Scientist: The target is a KTSC domain-containing protein from unclassified Acidobacteriota, possibly just one domain of it. Its site is largely helical, bordered by strand and loop residues.

The target sequence is: MTAATPAHVEYVGFRATVTRREYTLRVRQGVDAEDFTLVIPNEAFLAHRARYQDAPEICYLKLQRELAASPGTRPARLLSVTDQDLEEYRVAHAPKSPGRAKTPPSQAPPAR

The starting binder, a nanobody, is: EVQLVESGGGLVQAGGSLRLSCVASGIIGSGNIMAWYRQPPGNERDWVATIGPIGTLYADSVKGRFTVSRDNAKNTLYLQMNSLEPEDTATYYCWDSRSKIWGQGTLVTVSS

Co-folded model of the target and the binder:
């Protein structure tokens, strides 16, 4: 039933303009290949919301989410990386500490 | 809770090879995105490679020399590093997208 030809992604490169960087990812499945352009505004880098060296992975994660959201539907070939995408990247990659994961049992005295 | 443990680091001469492992103590699944990062001494953590459902992606500095793979039956992520250069010296970390956690790292030292 399911013909699971694994998808392969290639980071093709980027093109810089005066306002944005445009990253091209090529997704190949079997003999089919599709190019997606992921756009990050220059302001995101200048404001330190993103680092240049992380951009290919940021774009990969964005493309993965878009493809997963609509498995039977073609996503747009031009995708904008939003400030929310950048925030999620930073949060997901922050070091995690053991937090206060345990809630003490309820020990409240009887109300008066 | 998922924990990630990296291993396989060590001292190697330039031109040599190493294979790093990252073993997860929880269920990771093939739908996760996992990544390798590295932190050279005195520097920020840099992205190296990513593997997920749409395929693999590599930083330009390692493309053609490093191969990321995983064995879902063993809950293990691998990084095969060939043609190592002194610039590859770093602590290597794995990261998991579902749990959003980092491993503790394994040190790779490449001598000339």
């Amino acid at each position: 039933m399911t013909a699971a030809t694994p998808a392969h992604v290639e980071y093709v490169g980027f093109r810089a303009t005066v306002t944005r960087r445009e990253y091209t990812l090529r997704v190949r499945q079997g003999v089919d290949a599709e190019d997606f352009t992921l756009v990050i505004p220059n302001e995101a880098f200048l404001a330190h919301r993103a680092r240049y060296q992380d951009a290919p992975e940021i774009c990969y994660l964005k493309l993965q989410r878009e493809l997963a959201a609509s498995p039977g539907t073609r996503p747009a070939r031009l995708l904008s990386v939003t400030d929310q995408d950048l925030e999620e990247y930073r949060v997901a990659h922050a070091p995690k500490s053991p937090g206060r994961a345990k809630t003490p049992p309820s020990q409240a005295p009887p109300a008066r | 809770e998922v924990q990630l443990v990296e291993s396989g680091g060590g001292l190697v001469q330039a031109g040599g090879s190493l294979r790093l492992s990252c073993v997860a103590s929880g269920i990771i699944g093939s739908g996760n995105i996992m990544a390798w990062y590295r932190q050279p001494p005195g520097n920020e953590r840099d992205w190296v490679a990513t593997i997920g459902p749409i395929g693999t992606l590599y930083a330009d500095s390692v493309k053609g020399r490093f191969t990321v793979s995983r064995d879902n039956a063993k809950n293990t992520l691998y990084l095969q590093m060939n043609s190592l250069e002194p610039e590859d010296t770093a602590t290597y970390y794995c990261w998991d997208s579902r749990s959003k956690i980092w491993g503790q790292g394994t040190l790779v030292t490449v001598s000339s």

How do they meet?

Colleague: Every structure and effect here is a prediction, with no binding measurement behind it. Numbering runs sequentially along each chain, without an antibody scheme. The binder's CDR2 lies against target Tyr60 and Gln64 and reaches the strand at Val9. Its framework meets target Arg51, Glu57, Tyr89 and His93, while CDR3 covers target Ala92 and His93.

Scientist: That is our working design. What does the first trial, p.Ile54Phe + p.Ile101Leu, do to it?

Colleague: Binder Ile54, in CDR2, nestles among target Tyr60, Leu63, Gln64 and Leu67, and its backbone hydrogen-bonds to Val9 and Gln64. Binder Ile101, in CDR3, grazes target Lys96. The variant is predicted to bind far more weakly. It has no reliable placement, so I can only infer that the ring may crowd this hollow.

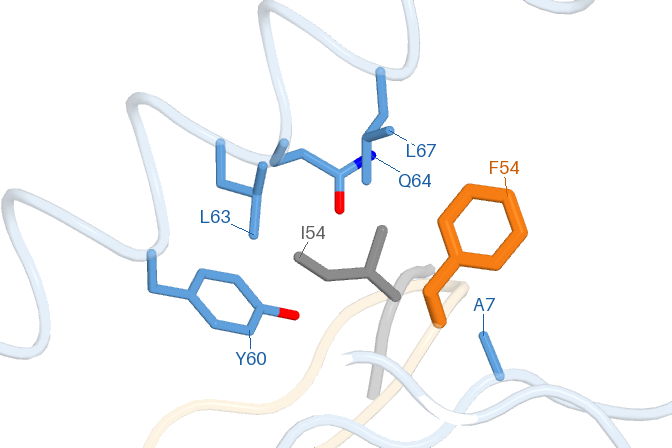
Binder p.Ile54Phe is overlaid on the earlier pose near target Tyr60, Leu63 and Leu67, with the old side chain gray, the new one orange and target residues blue. Dashes in these pictures mark polar contacts in a single prediction; a bond that most other predictions lack is treated as absent in the text.

Scientist: What about p.Ile54Phe + p.Thr56Tyr?

Colleague: Besides Ile54, this replaces binder Thr56, which only brushes target Val9. It comes out far behind in the prediction, with uncertain contacts. Phenylalanine is the common suspect, though neither trial isolates it.

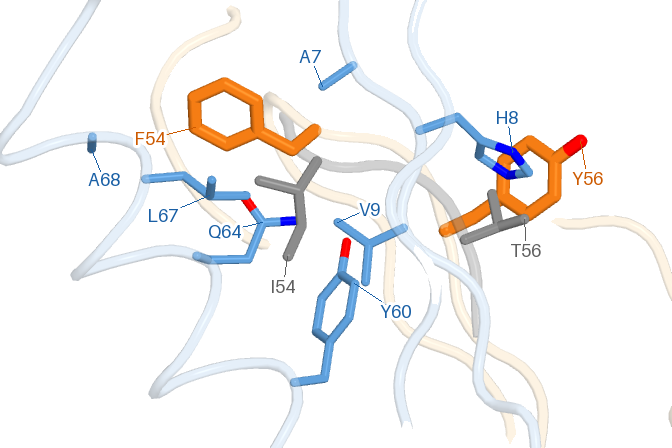
Binder p.Ile54Phe + p.Thr56Tyr appears with target Val9, Tyr60 and Gln64.

Scientist: And p.Ala35Gly + p.Ile54Pro?

Colleague: Binder Ala35, in CDR1, lightly touches target Glu57, while binder Ile54 pairs backbone to backbone with target Val9. Predicted affinity is much lower, and no dependable pose emerges. Proline restricts the backbone and lacks an amide hydrogen, which could disrupt that pairing.

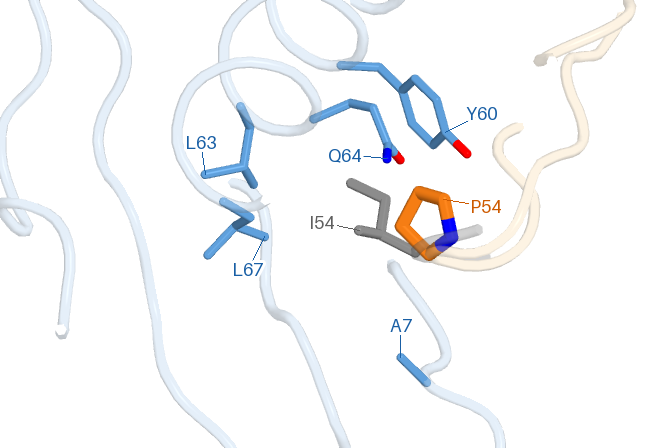
Binder p.Ile54Pro is overlaid near target Tyr60, Leu63 and Gln64.

Scientist: How does p.Ala35Asp + p.Ile51Tyr fare?

Colleague: Binder Ala35 and Ile51 have marginal contact with target Glu57 and Tyr60, respectively. The pair underperforms badly in silico. Its geometry is unresolved, but aspartate might repel the target's glutamate, and tyrosine might distort the base of CDR2.

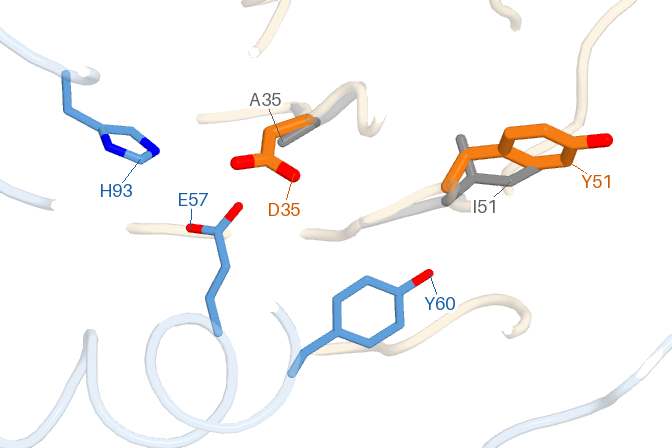
Binder p.Ala35Asp + p.Ile51Tyr is superimposed beside target Glu57, Tyr60 and His93.

Scientist: What happens with p.Ile51Leu + p.Gly55Arg?

Colleague: Binder Ile51 skims target Tyr60, and the backbone of binder Gly55 hydrogen-bonds to that tyrosine. The variant is predicted to bind much more weakly, without a clear pose. Glycine allows turns that other residues resist, so arginine may strain the loop.

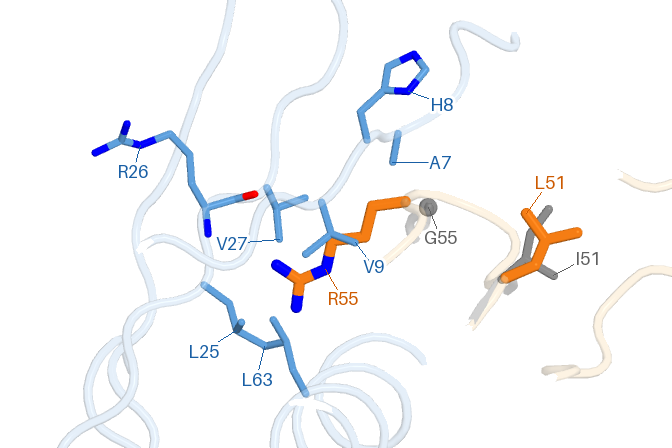
Binder p.Ile51Leu + p.Gly55Arg is overlaid near target His8, Val9 and Leu25.

Scientist: And with p.Thr50Asn + p.Gly52Arg?

Colleague: In CDR2, Thr50 hydrogen-bonds to target Glu57 and rests against it and Tyr60. Binder Gly52 bonds through its backbone to target Tyr60. This trial falls far behind in the prediction. The new contacts are unknown, but asparagine could misalign the glutamate bond, and arginine may not fit.

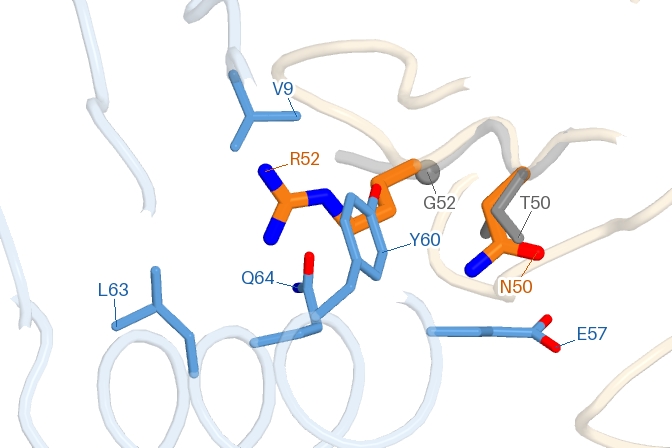
Binder p.Thr50Asn + p.Gly52Arg is superimposed near target Glu57, Tyr60 and Gln64.

Scientist: What comes of p.Gly52Ser + p.Ile54Leu?

Colleague: Both original residues engage target Tyr60, glycine by its backbone and isoleucine by its side chain. Predicted affinity is far lower, with no trustworthy placement. These are modest chemical changes, which suggests that exact shape matters at one or both positions.

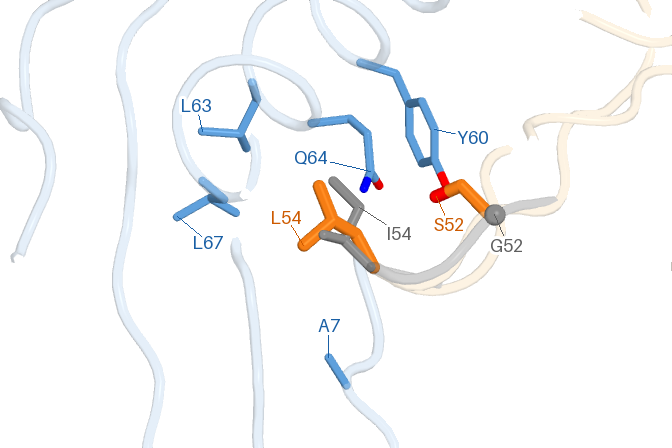
Binder p.Gly52Ser + p.Ile54Leu is overlaid beside target Tyr60, Leu63 and Leu67.

Scientist: How about p.Pro53Phe + p.Ser99Thr?

Colleague: Binder Pro53 leans on target Gln64, while Ser99, in CDR3, has no lasting target contact. The variant underperforms in silico, though less severely than the preceding ones. Its pose is uncertain; a large ring may suit the polar glutamine poorly.

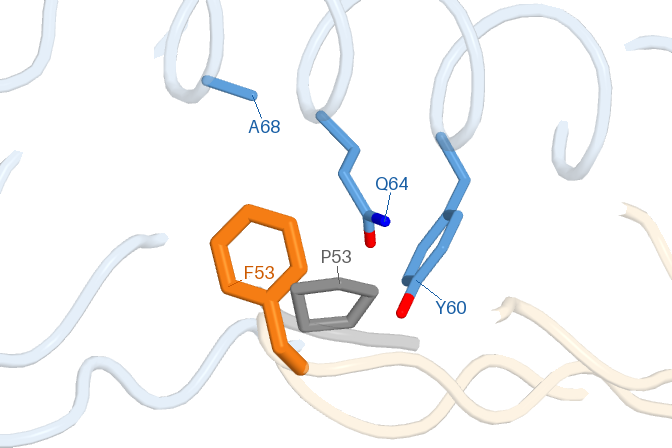
Binder p.Pro53Phe appears with target Tyr60, Gln64 and Ala68.

Scientist: What does p.Ile33Pro + p.Leu57Glu do?

Colleague: Binder Ile33, in CDR1, sits against target Tyr60, Leu61 and Gln64. Binder Leu57 covers target Val9, Tyr11, Pro56 and Tyr60. The pair is predicted to bind far more weakly and cannot be placed reliably. Burying a charge on that largely nonpolar patch is probably costly, and proline might also bend CDR1.

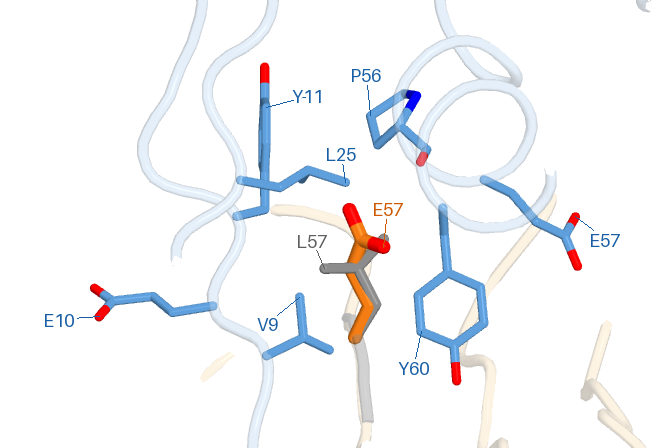
Binder p.Leu57Glu is overlaid near target Val9, Tyr11, Pro56 and Tyr60.

Scientist: And p.Gly52Ser + p.Ser99Asn?

Colleague: Binder Gly52 has its backbone bond to target Tyr60, and binder Ser99 has no regular partner. The result is far behind in the prediction, with unresolved contacts. Since only the glycine holds on to the target, its replacement seems the likelier cause.

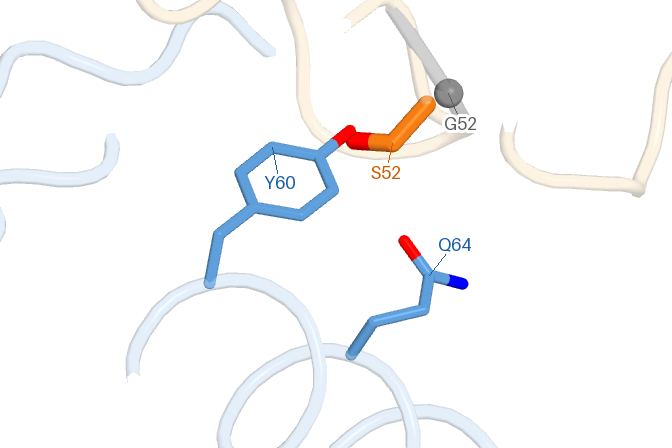
Binder p.Gly52Ser is superimposed beside target Tyr60 and Gln64.

Scientist: Where does p.Gly55Ile + p.Ile101Tyr land?

Colleague: Binder Gly55 bonds to target Tyr60, and binder Ile101 just reaches target Lys96. Predicted affinity is much lower. No pose is convincing, but a branched side chain may be hard to accommodate in the CDR2 turn.

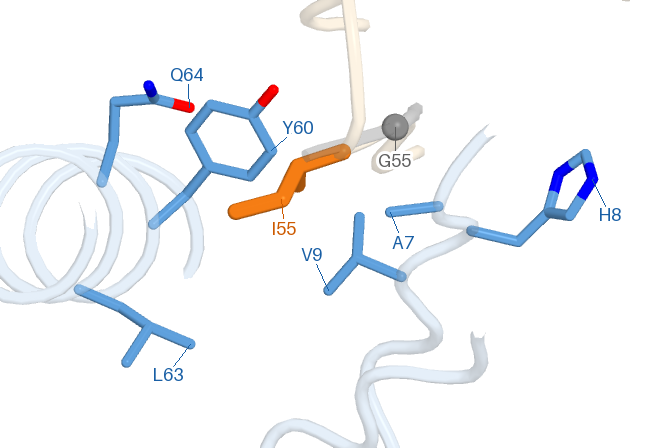
Binder p.Gly55Ile is overlaid near target His8, Val9 and Tyr60.

Scientist: What about p.Ile33Thr + p.Pro53Ala?

Colleague: Both original residues lie against target Gln64, and the isoleucine also meets target Tyr60 and Leu61. This variant is predicted to bind more tightly and becomes the working design. Binder Thr33 keeps the contact with target Leu61, gives up Tyr60 and hydrogen-bonds to Gln64. Binder Ala53 still touches that glutamine and adds a backbone hydrogen bond to it. Satisfying the glutamine's amide plausibly explains the gain, though neither mutation can be credited alone.

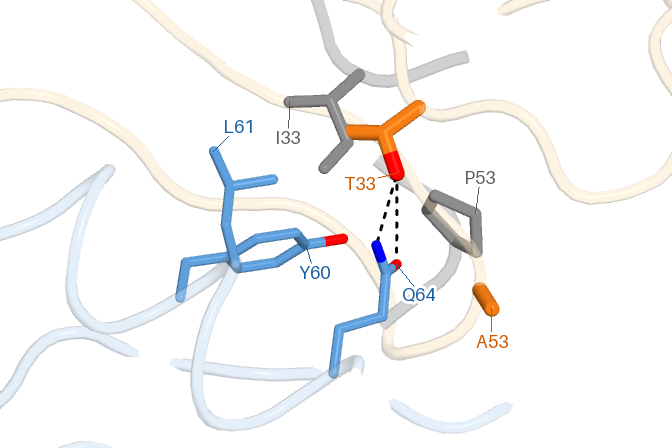
Binder p.Ile33Thr + p.Pro53Ala appears with target Tyr60, Leu61 and Gln64.

Scientist: From there, what does p.Gly52Asn + p.Thr56Lys do?

Colleague: Binder Gly52 bonds to target Tyr60, and binder Thr56 grazes target Val9. The variant greatly underperforms the working design in silico, with no settled pose. As with serine and arginine, a side chain at binder position 52 may prevent close approach to the helix.

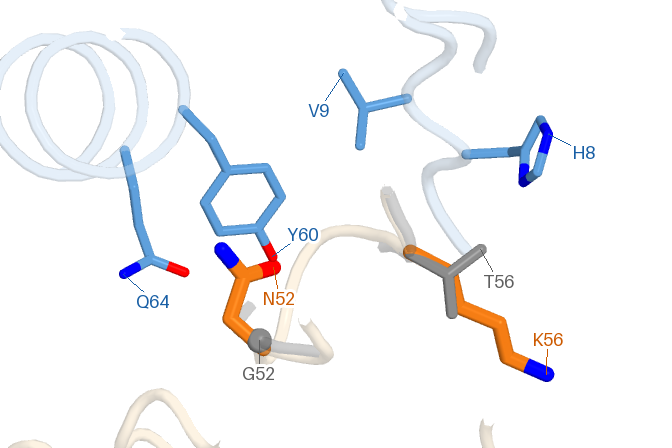
Binder p.Gly52Asn + p.Thr56Lys is overlaid near target His8, Val9 and Tyr60.

Scientist: And p.Gly55Tyr + p.Ile101Val?

Colleague: This replaces binder Gly55, bonded to target Tyr60, and binder Ile101, at the fringe near target Lys96. It comes out far behind in the prediction. The contacts are unclear, although losing glycine's flexibility would again be a reasonable explanation.

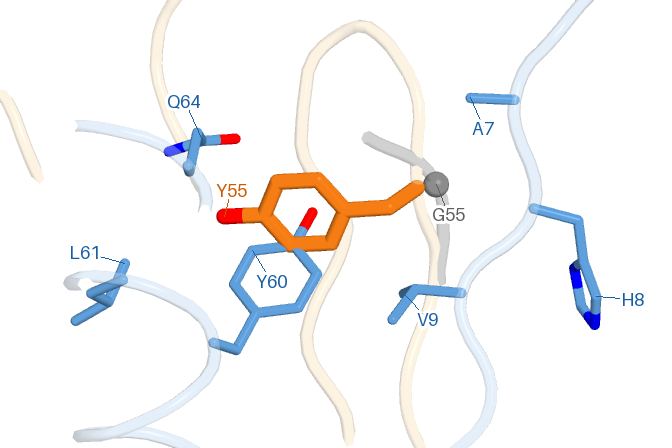
Binder p.Gly55Tyr is superimposed beside target Val9, Tyr60 and Gln64.

Scientist: How does p.Gly55Val + p.Lys100Arg compare?

Colleague: Along with that same glycine, it changes binder Lys100, which rests on target Ala92. Predicted affinity is far lower, and the placement is doubtful. Arginine preserves the charge, so I suspect the valine more.

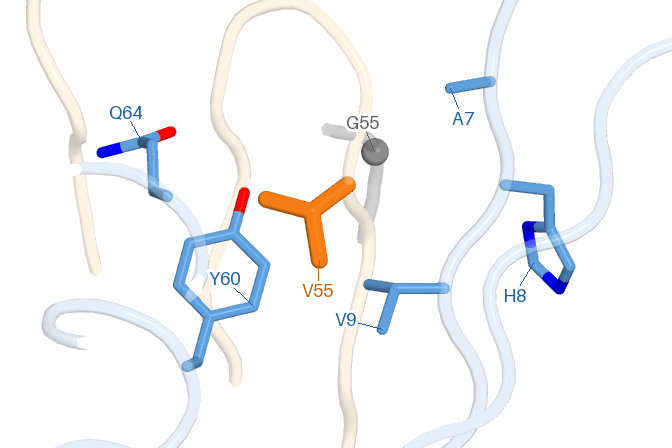
Binder p.Gly55Val is overlaid near target His8, Val9 and Tyr60.

Scientist: What happens with p.Gly55Asp + p.Leu57Ser?

Colleague: Binder Gly55 bonds to target Tyr60, while binder Leu57 now spans target Val9, Glu10, Tyr11, Pro56 and Tyr60. The pair is predicted to bind much more weakly, with no reliable geometry. Serine could leave that patch uncovered while aspartate strains the turn.

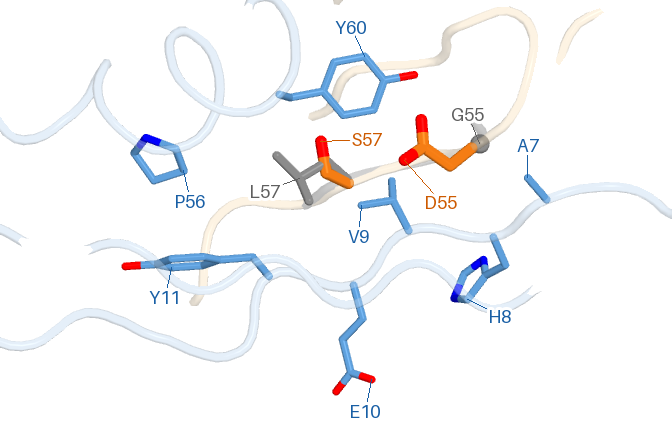
Binder p.Gly55Asp + p.Leu57Ser is superimposed near target Val9, Tyr11 and Tyr60.

Scientist: And with p.Ala53Ser + p.Ser97Leu?

Colleague: Binder Ala53 touches target Gln64 and bonds to it through the backbone; Ser97, in CDR3, has no consistent contact. The variant comes out ahead in the prediction, so both mutations join the working design. Binder Ser53 retains the backbone bond and adds a side-chain hydrogen bond to the glutamine, while binder Leu97 brushes target Ala92. Elsewhere, binder Thr50 regains close contact with target Glu57, and binder Thr33 loses its contact with target Leu61. The added hydroxyl may be what helps, but leucine could contribute too.

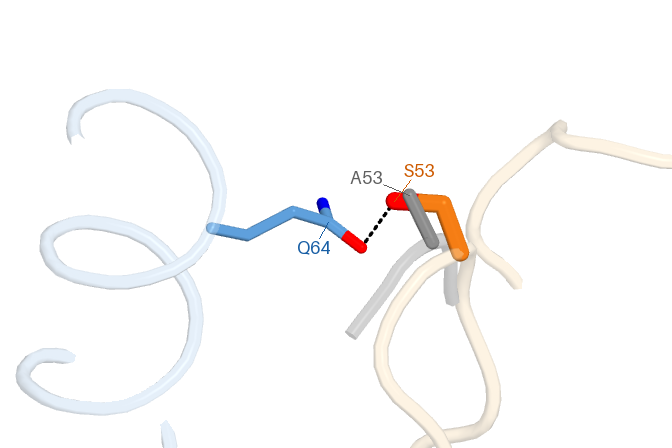
Binder p.Ala53Ser appears with target Gln64.

Scientist: How about p.Gly52Phe + p.Trp95His?

Colleague: Binder Gly52 bonds to target Tyr60. Trp95, in CDR3, lies over target Ala92 and His93 and hydrogen-bonds to the alanine's backbone. This trial underperforms by a wide margin in silico, without a credible pose. Phenylalanine may obstruct the approach of CDR2, while histidine offers less surface than tryptophan.

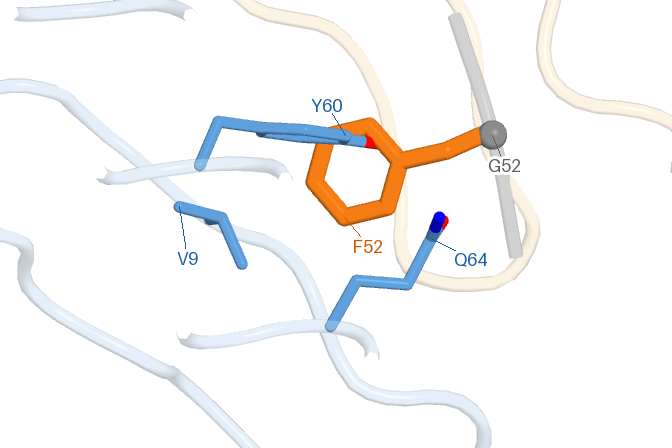
Binder p.Gly52Phe is overlaid near target Val9, Tyr60 and Gln64.

Scientist: Which design is best overall?

Colleague: The one carrying p.Ile33Thr + p.Pro53Ser + p.Ser97Leu. Its predicted affinity is far higher than the starting design's, and its interface is modelled with moderate confidence.

Its sequence is: EVQLVESGGGLVQAGGSLRLSCVASGIIGSGNTMAWYRQPPGNERDWVATIGSIGTLYADSVKGRFTVSRDNAKNTLYLQMNSLEPEDTATYYCWDLRSKIWGQGTLVTVSS

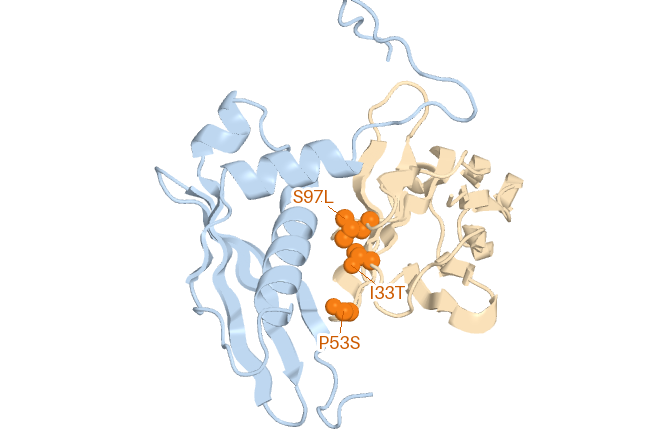
The whole final complex shows the target in pale blue and the binder in pale orange, with side chains that differ from the start as orange spheres.

Scientist: So what does this target want from a binder?

Colleague: The predictions favor small hydrogen-bonding side chains around target Gln64, supplied by binder Thr33 and Ser53. They also favor aliphatic ones nearby: binder Ile54 against target Tyr60 and Leu63, and binder Leu57 over target Val9, Tyr11 and Pro56. Binder Gly52 and Gly55 provide backbone bonds to target Tyr60.

The rest of the modelled interface uses the hydroxyls of binder Tyr37 and Thr50 for target Glu57, a salt bridge from binder Glu44 to target Arg51, and the rings of binder Trp95 and Trp102 against target His93. The framework contacts go untested in these trials.

Because the mutations come in pairs, individual effects remain inferences. Still, the predictions favor avoiding any side chain at binder positions 52 and 55, a change of shape at 54, a bulky ring at 53, and polar or charged replacements at 57.